Biochemist: The target is a DUF427 domain-containing protein from an unclassified Marinomonas.

Target sequence: MLKKAPGFIDNPLHKIVITPSNTTAKVSYEGHVIAMSSHLLILDEAGLSKVVYIPVKDIKMSLLAENQHKTYCPYKGHASYWSLMLEKKTIENLAWGYKSPFLECESLINHLAFYQNKVEIELIG

Starting nanobody, numbered sequentially: DVQLVESGGGLVQPGGSLRLSCAASESTSSSDSMAWYRQGPGEQRELVAVIMYLGIPRYADSVKGRFTISRDNAKNMVYLLMSNLRPEDTAVYYCNRFGGNPWGQGTQVTVSS

Modelled complex:
């Protein structure tokens, strides 16, 4: 059973809305397609720019390696990070996800998000 | 709890720039994200920018492209560089751990022509 996020106790006006979207997302790096999905989750958090989460089943996980780095969000939980492993190049920490998010963000299980400054994210139709 | 002190506010004309600083009393956790918030007259406090431990920022749409959050973990400092300031940026600015309490006194930024 997932735990309730403690952040909302201290900051009850902090809002997170997670909405499914059938828009297609294509994630690539220098022509290498990392993910393509039409089963997105769109995270709208506290007026910050929206974040696209992509189901792991639509991600080429063989190109990614999880590292040991963890961060903590009092609203979403502990984030894990993945690096892109190309033959002669590693792009560190270009994706993150929540393996055991807090209850309020339960839908993020088995989804990753990508940093827009490290990959090309194209939204199609 | 880590105590946080904001500074660097002031009066500036529209289009101007300011750099806010946030000094922490001790090292933050390696997993802590740090944030800047602001509260305008008669308004609720709103999130402006967040910087993760790895230095990866997120911004409110209203400030994206104009504000830059950064951190220097060795000095226990977080910064907010504000450019192309507008009257609607007038507020008391606060820094804190993302989702944290309590709040400091803040630093007043006033953008007035």
């Amino acid at each position: 059973m997932l735990k309730k996020a403690p952040g909302f106790i201290d900051n009850p006006l902090h809002k997170i809305v997670i909405t499914p979207s059938n828009t297609t997302a294509k994630v690539s790096y220098e022509g290498h397609v990392i993910a393509m999905s039409s089963h997105l989750l769109i995270l709208d958090e506290a007026g910050l720019s929206k974040v696209v989460y992509i189901p792991v089943k639509d991600i080429k996980m063989s190109l990614l390696a999880e590292n040991q780095h963890k961060t903590y969000c009092p609203y979403k939980g502990h984030a894990s990070y993945w690096s892109l492993m190309l033959e002669k190049k590693t792009i560190e920490n270009l994706a993150w996800g929540y393996k055991s998010p807090f209850l309020e963000c339960e839908s993020l299980i088995n989804h990753l998000a990508f940093y827009q400054n490290k990959v090309e994210i194209e939204l199609i139709g | 709890d880590v105590q946080l002190v904001e500074s660097g506010g002031g009066l500036v004309q529209p289009g101007g720039s300011l750099r806010l600083s946030c000094a922490a009393s001790e090292s933050t956790s390696s997993s802590d994200s740090m944030a800047w918030y602001r509260q305008g007259p008669g308004e609720q406090r709103e999130l402006v920018a967040v910087i993760m431990y790895l230095g990866i920022p997120r911004y409110a749409d209203s400030v994206k492209g104009r504000f830059t959050i950064s951190r220097d973990n060795a000095k226990n400092m977080v910064y907010l560089l504000m450019s192309n300031l507008r009257p609607e940026d007038t507020a008391v600015y606060y820094c804190n751990r993302f989702g944290g309490n309590p709040w400091g006194q803040g630093t007043q930024v006033t953008v007035s022509s």

Structural biologist: Every structure and binding outcome here is a computed prediction, not a measurement.

Biochemist: What does I56F do in CDR2?

Structural biologist: It is predicted to strengthen binding and becomes the working design. Isoleucine rests against the target's Tyr115, while phenylalanine also reaches Trp96 and Gln116. The broader ring probably suits this aromatic patch.

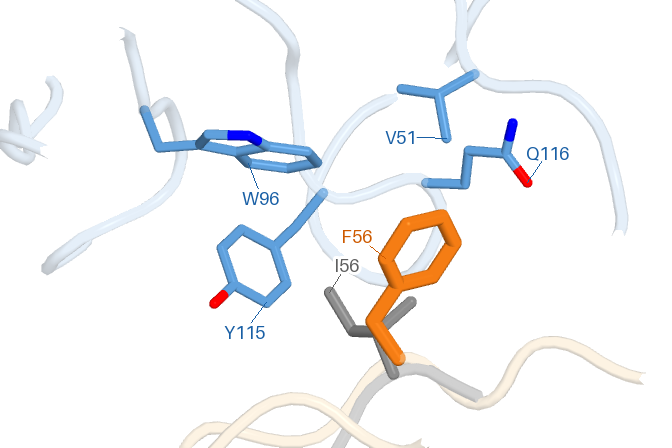
I56F beside target Val51, Trp96, Tyr115 and Gln116, with the old side chain gray, the new one orange and target residues blue. These views use one predicted model apiece and draw its polar contacts as dashes; the text follows the consensus of the predictions, so the two can differ.

Biochemist: And V50I, also in CDR2?

Structural biologist: It underperforms in silico, so valine stays. Valine sits against the target's Leu48, and with isoleucine the nanobody cannot be placed reliably. There may be no room for the extra carbon.

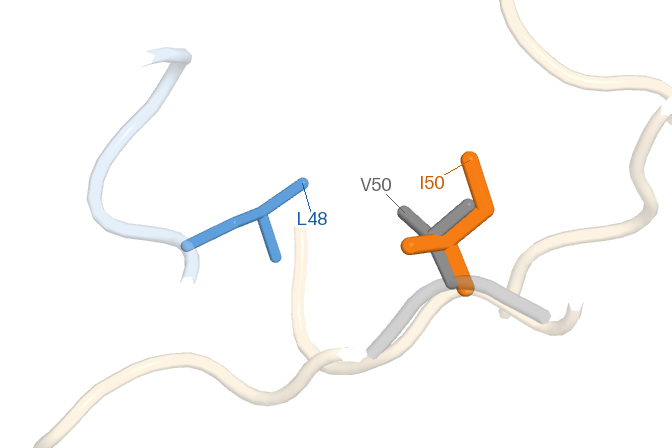
V50I beside target Leu48.

Biochemist: What about L54N, in the same loop?

Structural biologist: This variant is predicted to bind far more weakly and is dropped. Leucine lies against the target's Asn93 and Tyr115, but the asparagine variant has no trustworthy pose to explain the loss.

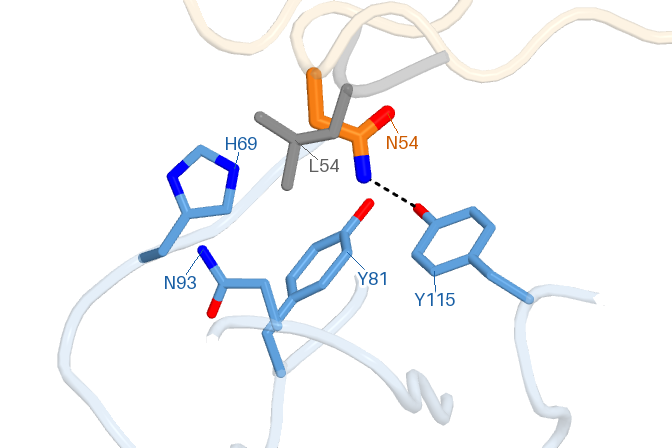
L54N near target His69, Tyr81, Asn93 and Tyr115.

Biochemist: How does S29G fare in CDR1?

Structural biologist: Predicted binding is essentially unchanged, and serine stays. It only grazes the target's His69, Lys70 and Thr71, so little seems lost when glycine makes no lasting contact.

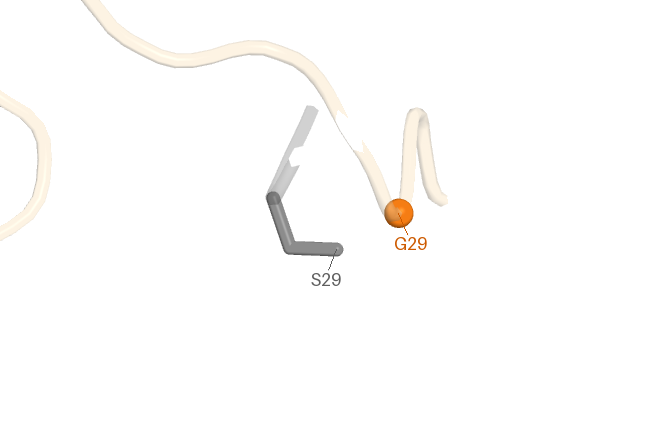
S29G, with no target residue close enough to draw.

Biochemist: What happens with L54D?

Structural biologist: The edit is predicted to weaken binding and is not kept. Aspartate merely brushes the target's Tyr115 and gives up Asn93, while the binder's Tyr53 and Phe56 also lose contacts. A negative charge may be poorly accommodated here.

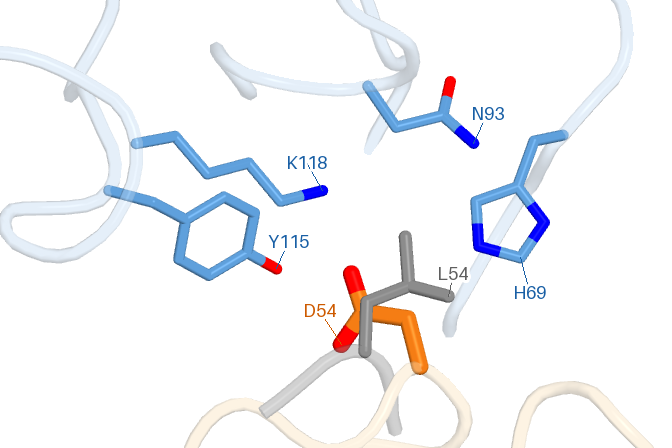
L54D near target His69, Asn93, Tyr115 and Lys118.

Biochemist: And L54F?

Structural biologist: It outperforms the working design in silico and replaces it. Phenylalanine keeps leucine's contacts, adds the target's His69 and Tyr81, and hydrogen-bonds through its backbone to Tyr115. The ring plausibly covers more of this aromatic surface.

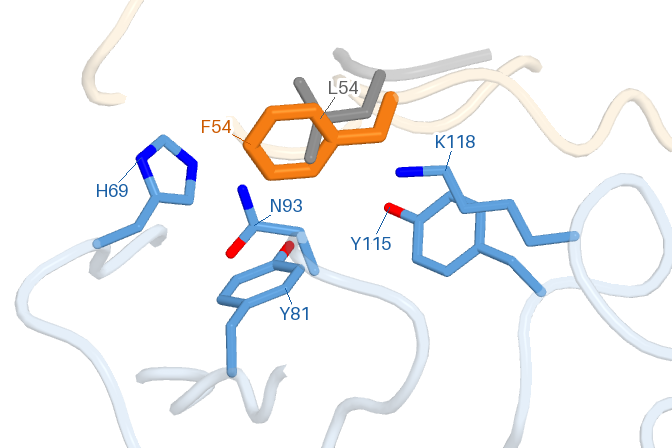
L54F among target His69, Tyr81, Asn93, Tyr115 and Lys118.

Biochemist: What does F98L do in CDR3?

Structural biologist: It is predicted to strengthen binding greatly and is carried forward. Phenylalanine presses against the target's His14, Glu45 and Tyr75, whereas leucine only skims them and Pro74. The binder's Asp32 gains a hydrogen bond to the target's Tyr98. The lighter contact alone doesn't explain the gain, but less bulk may let CDR1 settle better.

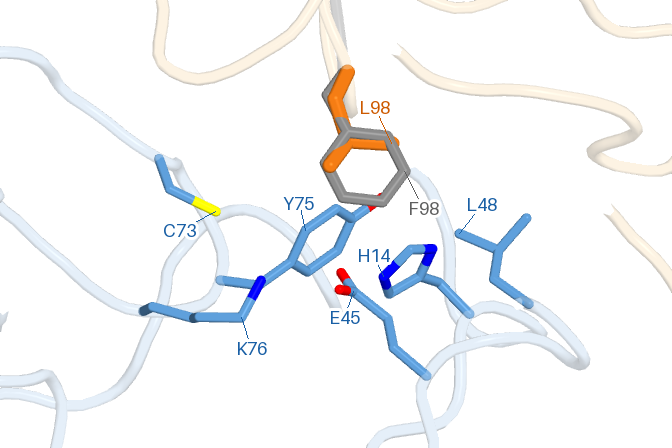
F98L near target His14, Glu45, Leu48, Cys73, Tyr75 and Lys76.

Biochemist: How about G55A in CDR2?

Structural biologist: It underperforms badly in silico, so glycine stays. Glycine lightly touches the target's Tyr115 and Asn117, and alanine holds no stable contact. The binder's Ser30 and Asp32 also lose their backbone hydrogen bonds with target Tyr72. Perhaps the loop needs a shape that only glycine adopts easily.

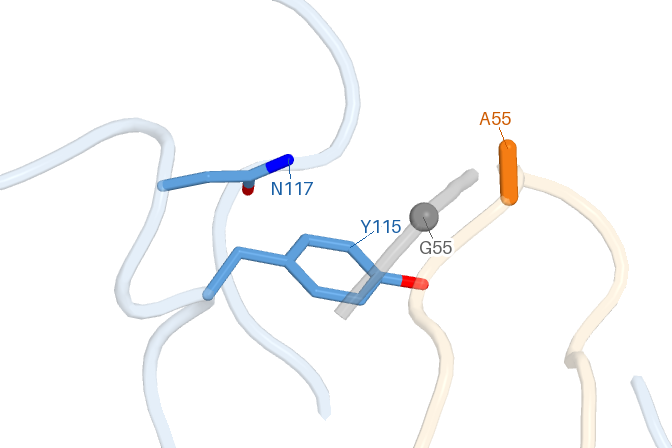
G55A near target Tyr115 and Asn117.

Biochemist: What about F54N?

Structural biologist: This variant is predicted to bind more tightly and becomes the working design. Asparagine gives up the ring's contacts with target His69 and Tyr115, keeps Tyr81 and Asn93, and hydrogen-bonds to the Asn93 backbone. The binder's Tyr53 gains contact with target Thr71 and Tyr81, and its Ser29 backbone bonds to His69.

This variant differs from the earlier asparagine variant only in having Leu98, so the value of Asn54 apparently depends on the rest of the interface.

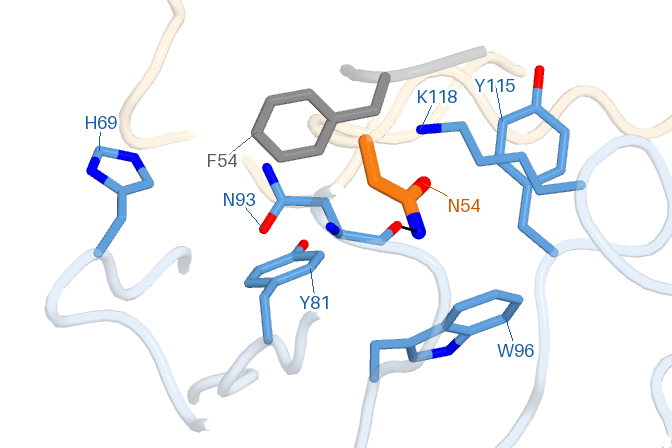
F54N among target His69, Tyr81, Asn93, Trp96, Tyr115 and Lys118.

Biochemist: And N54V?

Structural biologist: Predicted binding is much weaker, and asparagine stays. Valine still touches the target's Tyr81 and Asn93, but its side chain cannot hydrogen-bond to the Asn93 backbone. That loss may matter, as may valine's branching close to its own backbone.

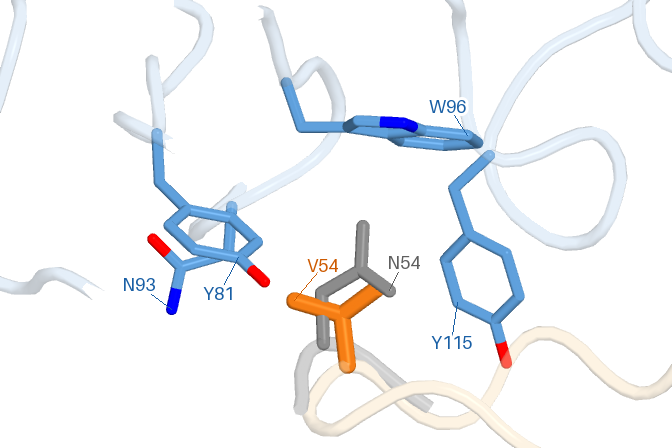
N54V near target Tyr81, Asn93, Trp96 and Tyr115.

Biochemist: What does S29R do in CDR1?

Structural biologist: It underperforms in silico and is set aside. The backbone hydrogen bond to target His69 disappears, and arginine only grazes His69 and Thr71. CDR2 gains some contacts but loses others, including Phe56 against target Trp96, suggesting that the long side chain shifts the fit.

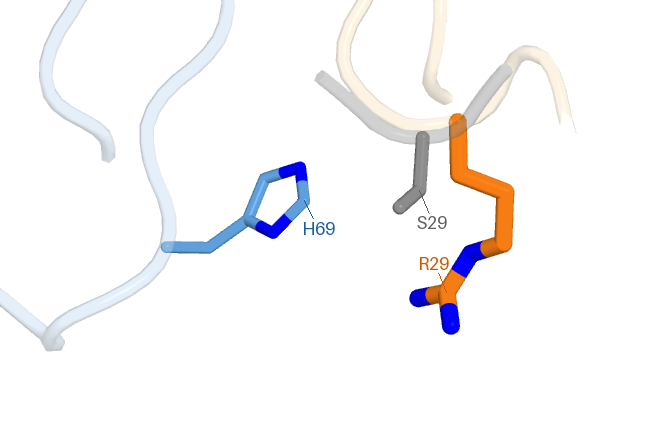
S29R beside target His69.

Biochemist: How does Y59G fare in CDR2?

Structural biologist: It is predicted to bind more weakly, so tyrosine stays. Glycine keeps the backbone-to-backbone hydrogen bond with the target's Ser49, but the other backbone bond to that serine goes. Tyrosine may help by steadying the binder's backbone, which glycine leaves more flexible.

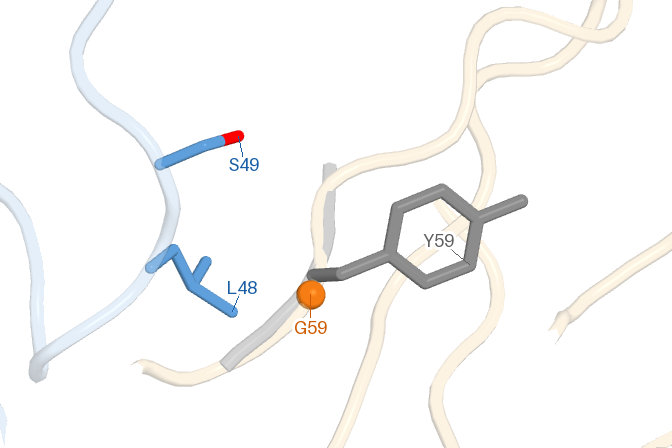
Y59G near target Leu48 and Ser49.

Biochemist: And S31D in CDR1?

Structural biologist: It performs about the same in silico, and serine is retained. Both residues only skim the target's Thr71 and Tyr72, which probably explains why the charge is tolerated.

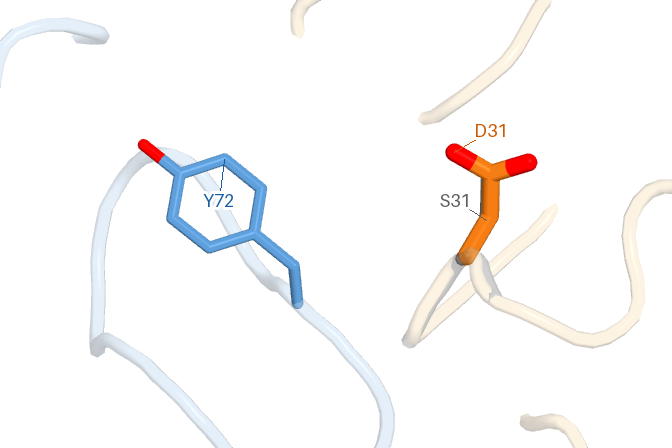
S31D beside target Tyr72.

Biochemist: What happens with Y59D?

Structural biologist: This edit is predicted to weaken binding sharply and is discarded. Aspartate loses the hydrogen bonds to the target's Ser49 and only brushes Gly47, Leu48 and Ser49. It generally favors extended backbone shapes less than tyrosine does, which could upset the pairing.

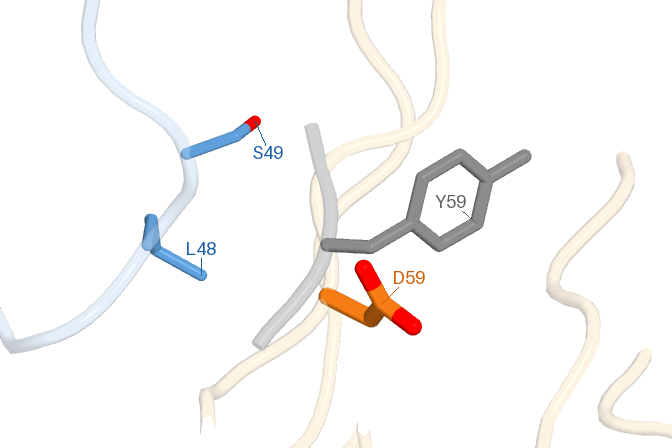
Y59D near target Leu48 and Ser49.

Biochemist: What about Y53I in CDR2?

Structural biologist: It underperforms by a wide margin in silico, so tyrosine stays. The ring lies against the target's His69, Thr71 and Tyr81, while the isoleucine variant yields no dependable pose. A shorter, branched side chain probably cannot span that surface.

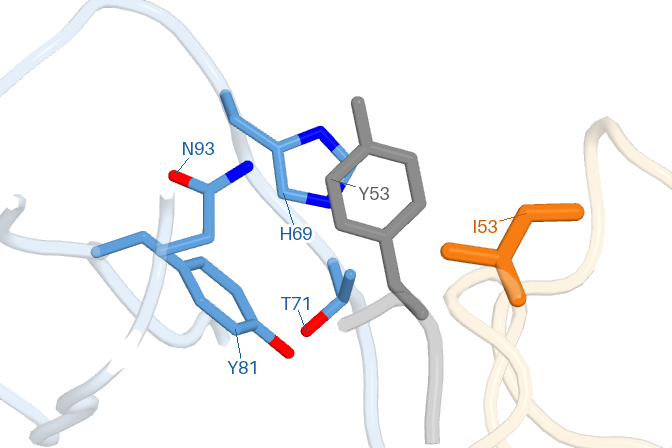
Y53I near target His69, Thr71, Tyr81 and Asn93.

Biochemist: And F56T?

Structural biologist: The variant is predicted to bind far more weakly and is dropped. Phenylalanine nestles against the target's Val51, Trp96, Tyr115 and Gln116, and with threonine the complex becomes uncertain. A small polar side chain would presumably leave this largely hydrophobic patch unfilled.

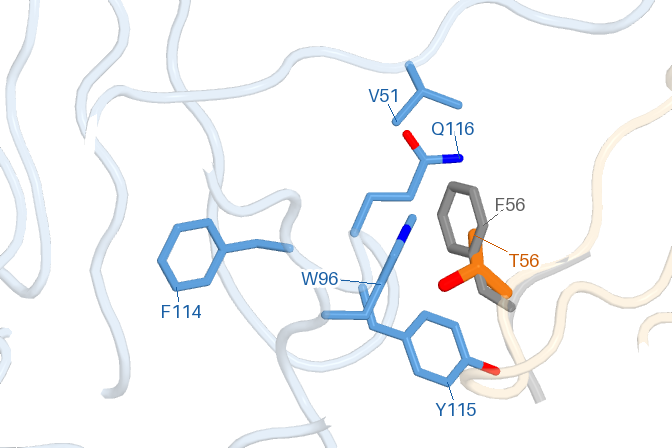
F56T near target Val51, Trp96, Phe114, Tyr115 and Gln116.

Biochemist: What does N54P do?

Structural biologist: It is predicted to weaken binding severely, and asparagine remains. Proline has no persistent target contact, so the interactions with Tyr81 and Asn93 vanish. CDR1's hydrogen bonds to target Tyr72 also move from Ser30 and Asp32 to Ser31 and Ser33. Proline's rigid backbone may distort CDR2 and displace the nanobody.

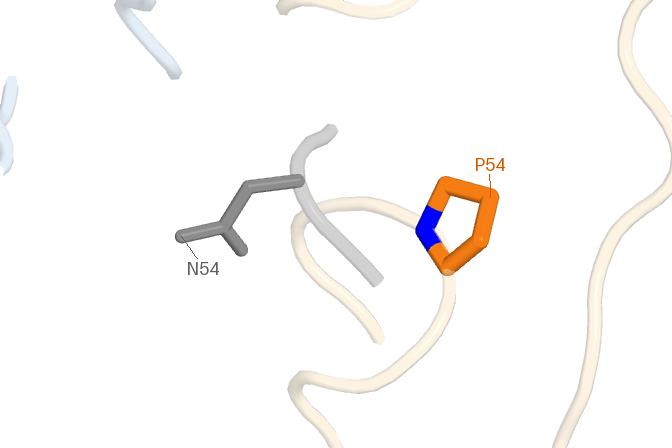
N54P, with no target residue close enough to draw.

Biochemist: Which design is best overall?

Structural biologist: The one carrying I56F, F98L and L54N, the last reached by way of phenylalanine. It far outperforms the start in silico, with a confidently modelled interface.

Final sequence: DVQLVESGGGLVQPGGSLRLSCAASESTSSSDSMAWYRQGPGEQRELVAVIMYNGFPRYADSVKGRFTISRDNAKNMVYLLMSNLRPEDTAVYYCNRLGGNPWGQGTQVTVSS

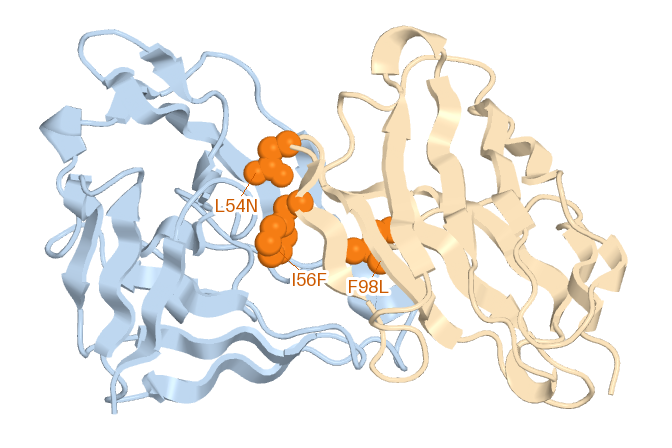
The final complex, with the target pale blue, the binder pale orange and side chains that differ from the start as orange spheres.

Biochemist: What does this target want from a binder?

Structural biologist: The predictions favor aromatic side chains in CDR2, with Phe56 against the target's Trp96 and Tyr115, and Tyr53 against its His69, Thr71 and Tyr81. At binder position 98, near target His14 and Tyr75, they prefer leucine to phenylalanine. With that leucine present, position 54 does best with asparagine bonding to the target's Asn93 backbone.

The modelled interface also relies on backbone hydrogen bonds, from binder Ser30 and Asp32 to target Tyr72 and from binder Tyr59 to target Ser49. The binder's Asp32 bonds to target Tyr98, and its Arg58 forms a salt bridge with target Glu45, though neither is tested by an edit.

Binder position 29 tolerates glycine and position 31 aspartate. The predictions argue against enlarging Val50 or Gly55, arginine at 29, smaller non-aromatic residues at 53 or 56, aspartate, valine or proline at 54, and glycine or aspartate at 59.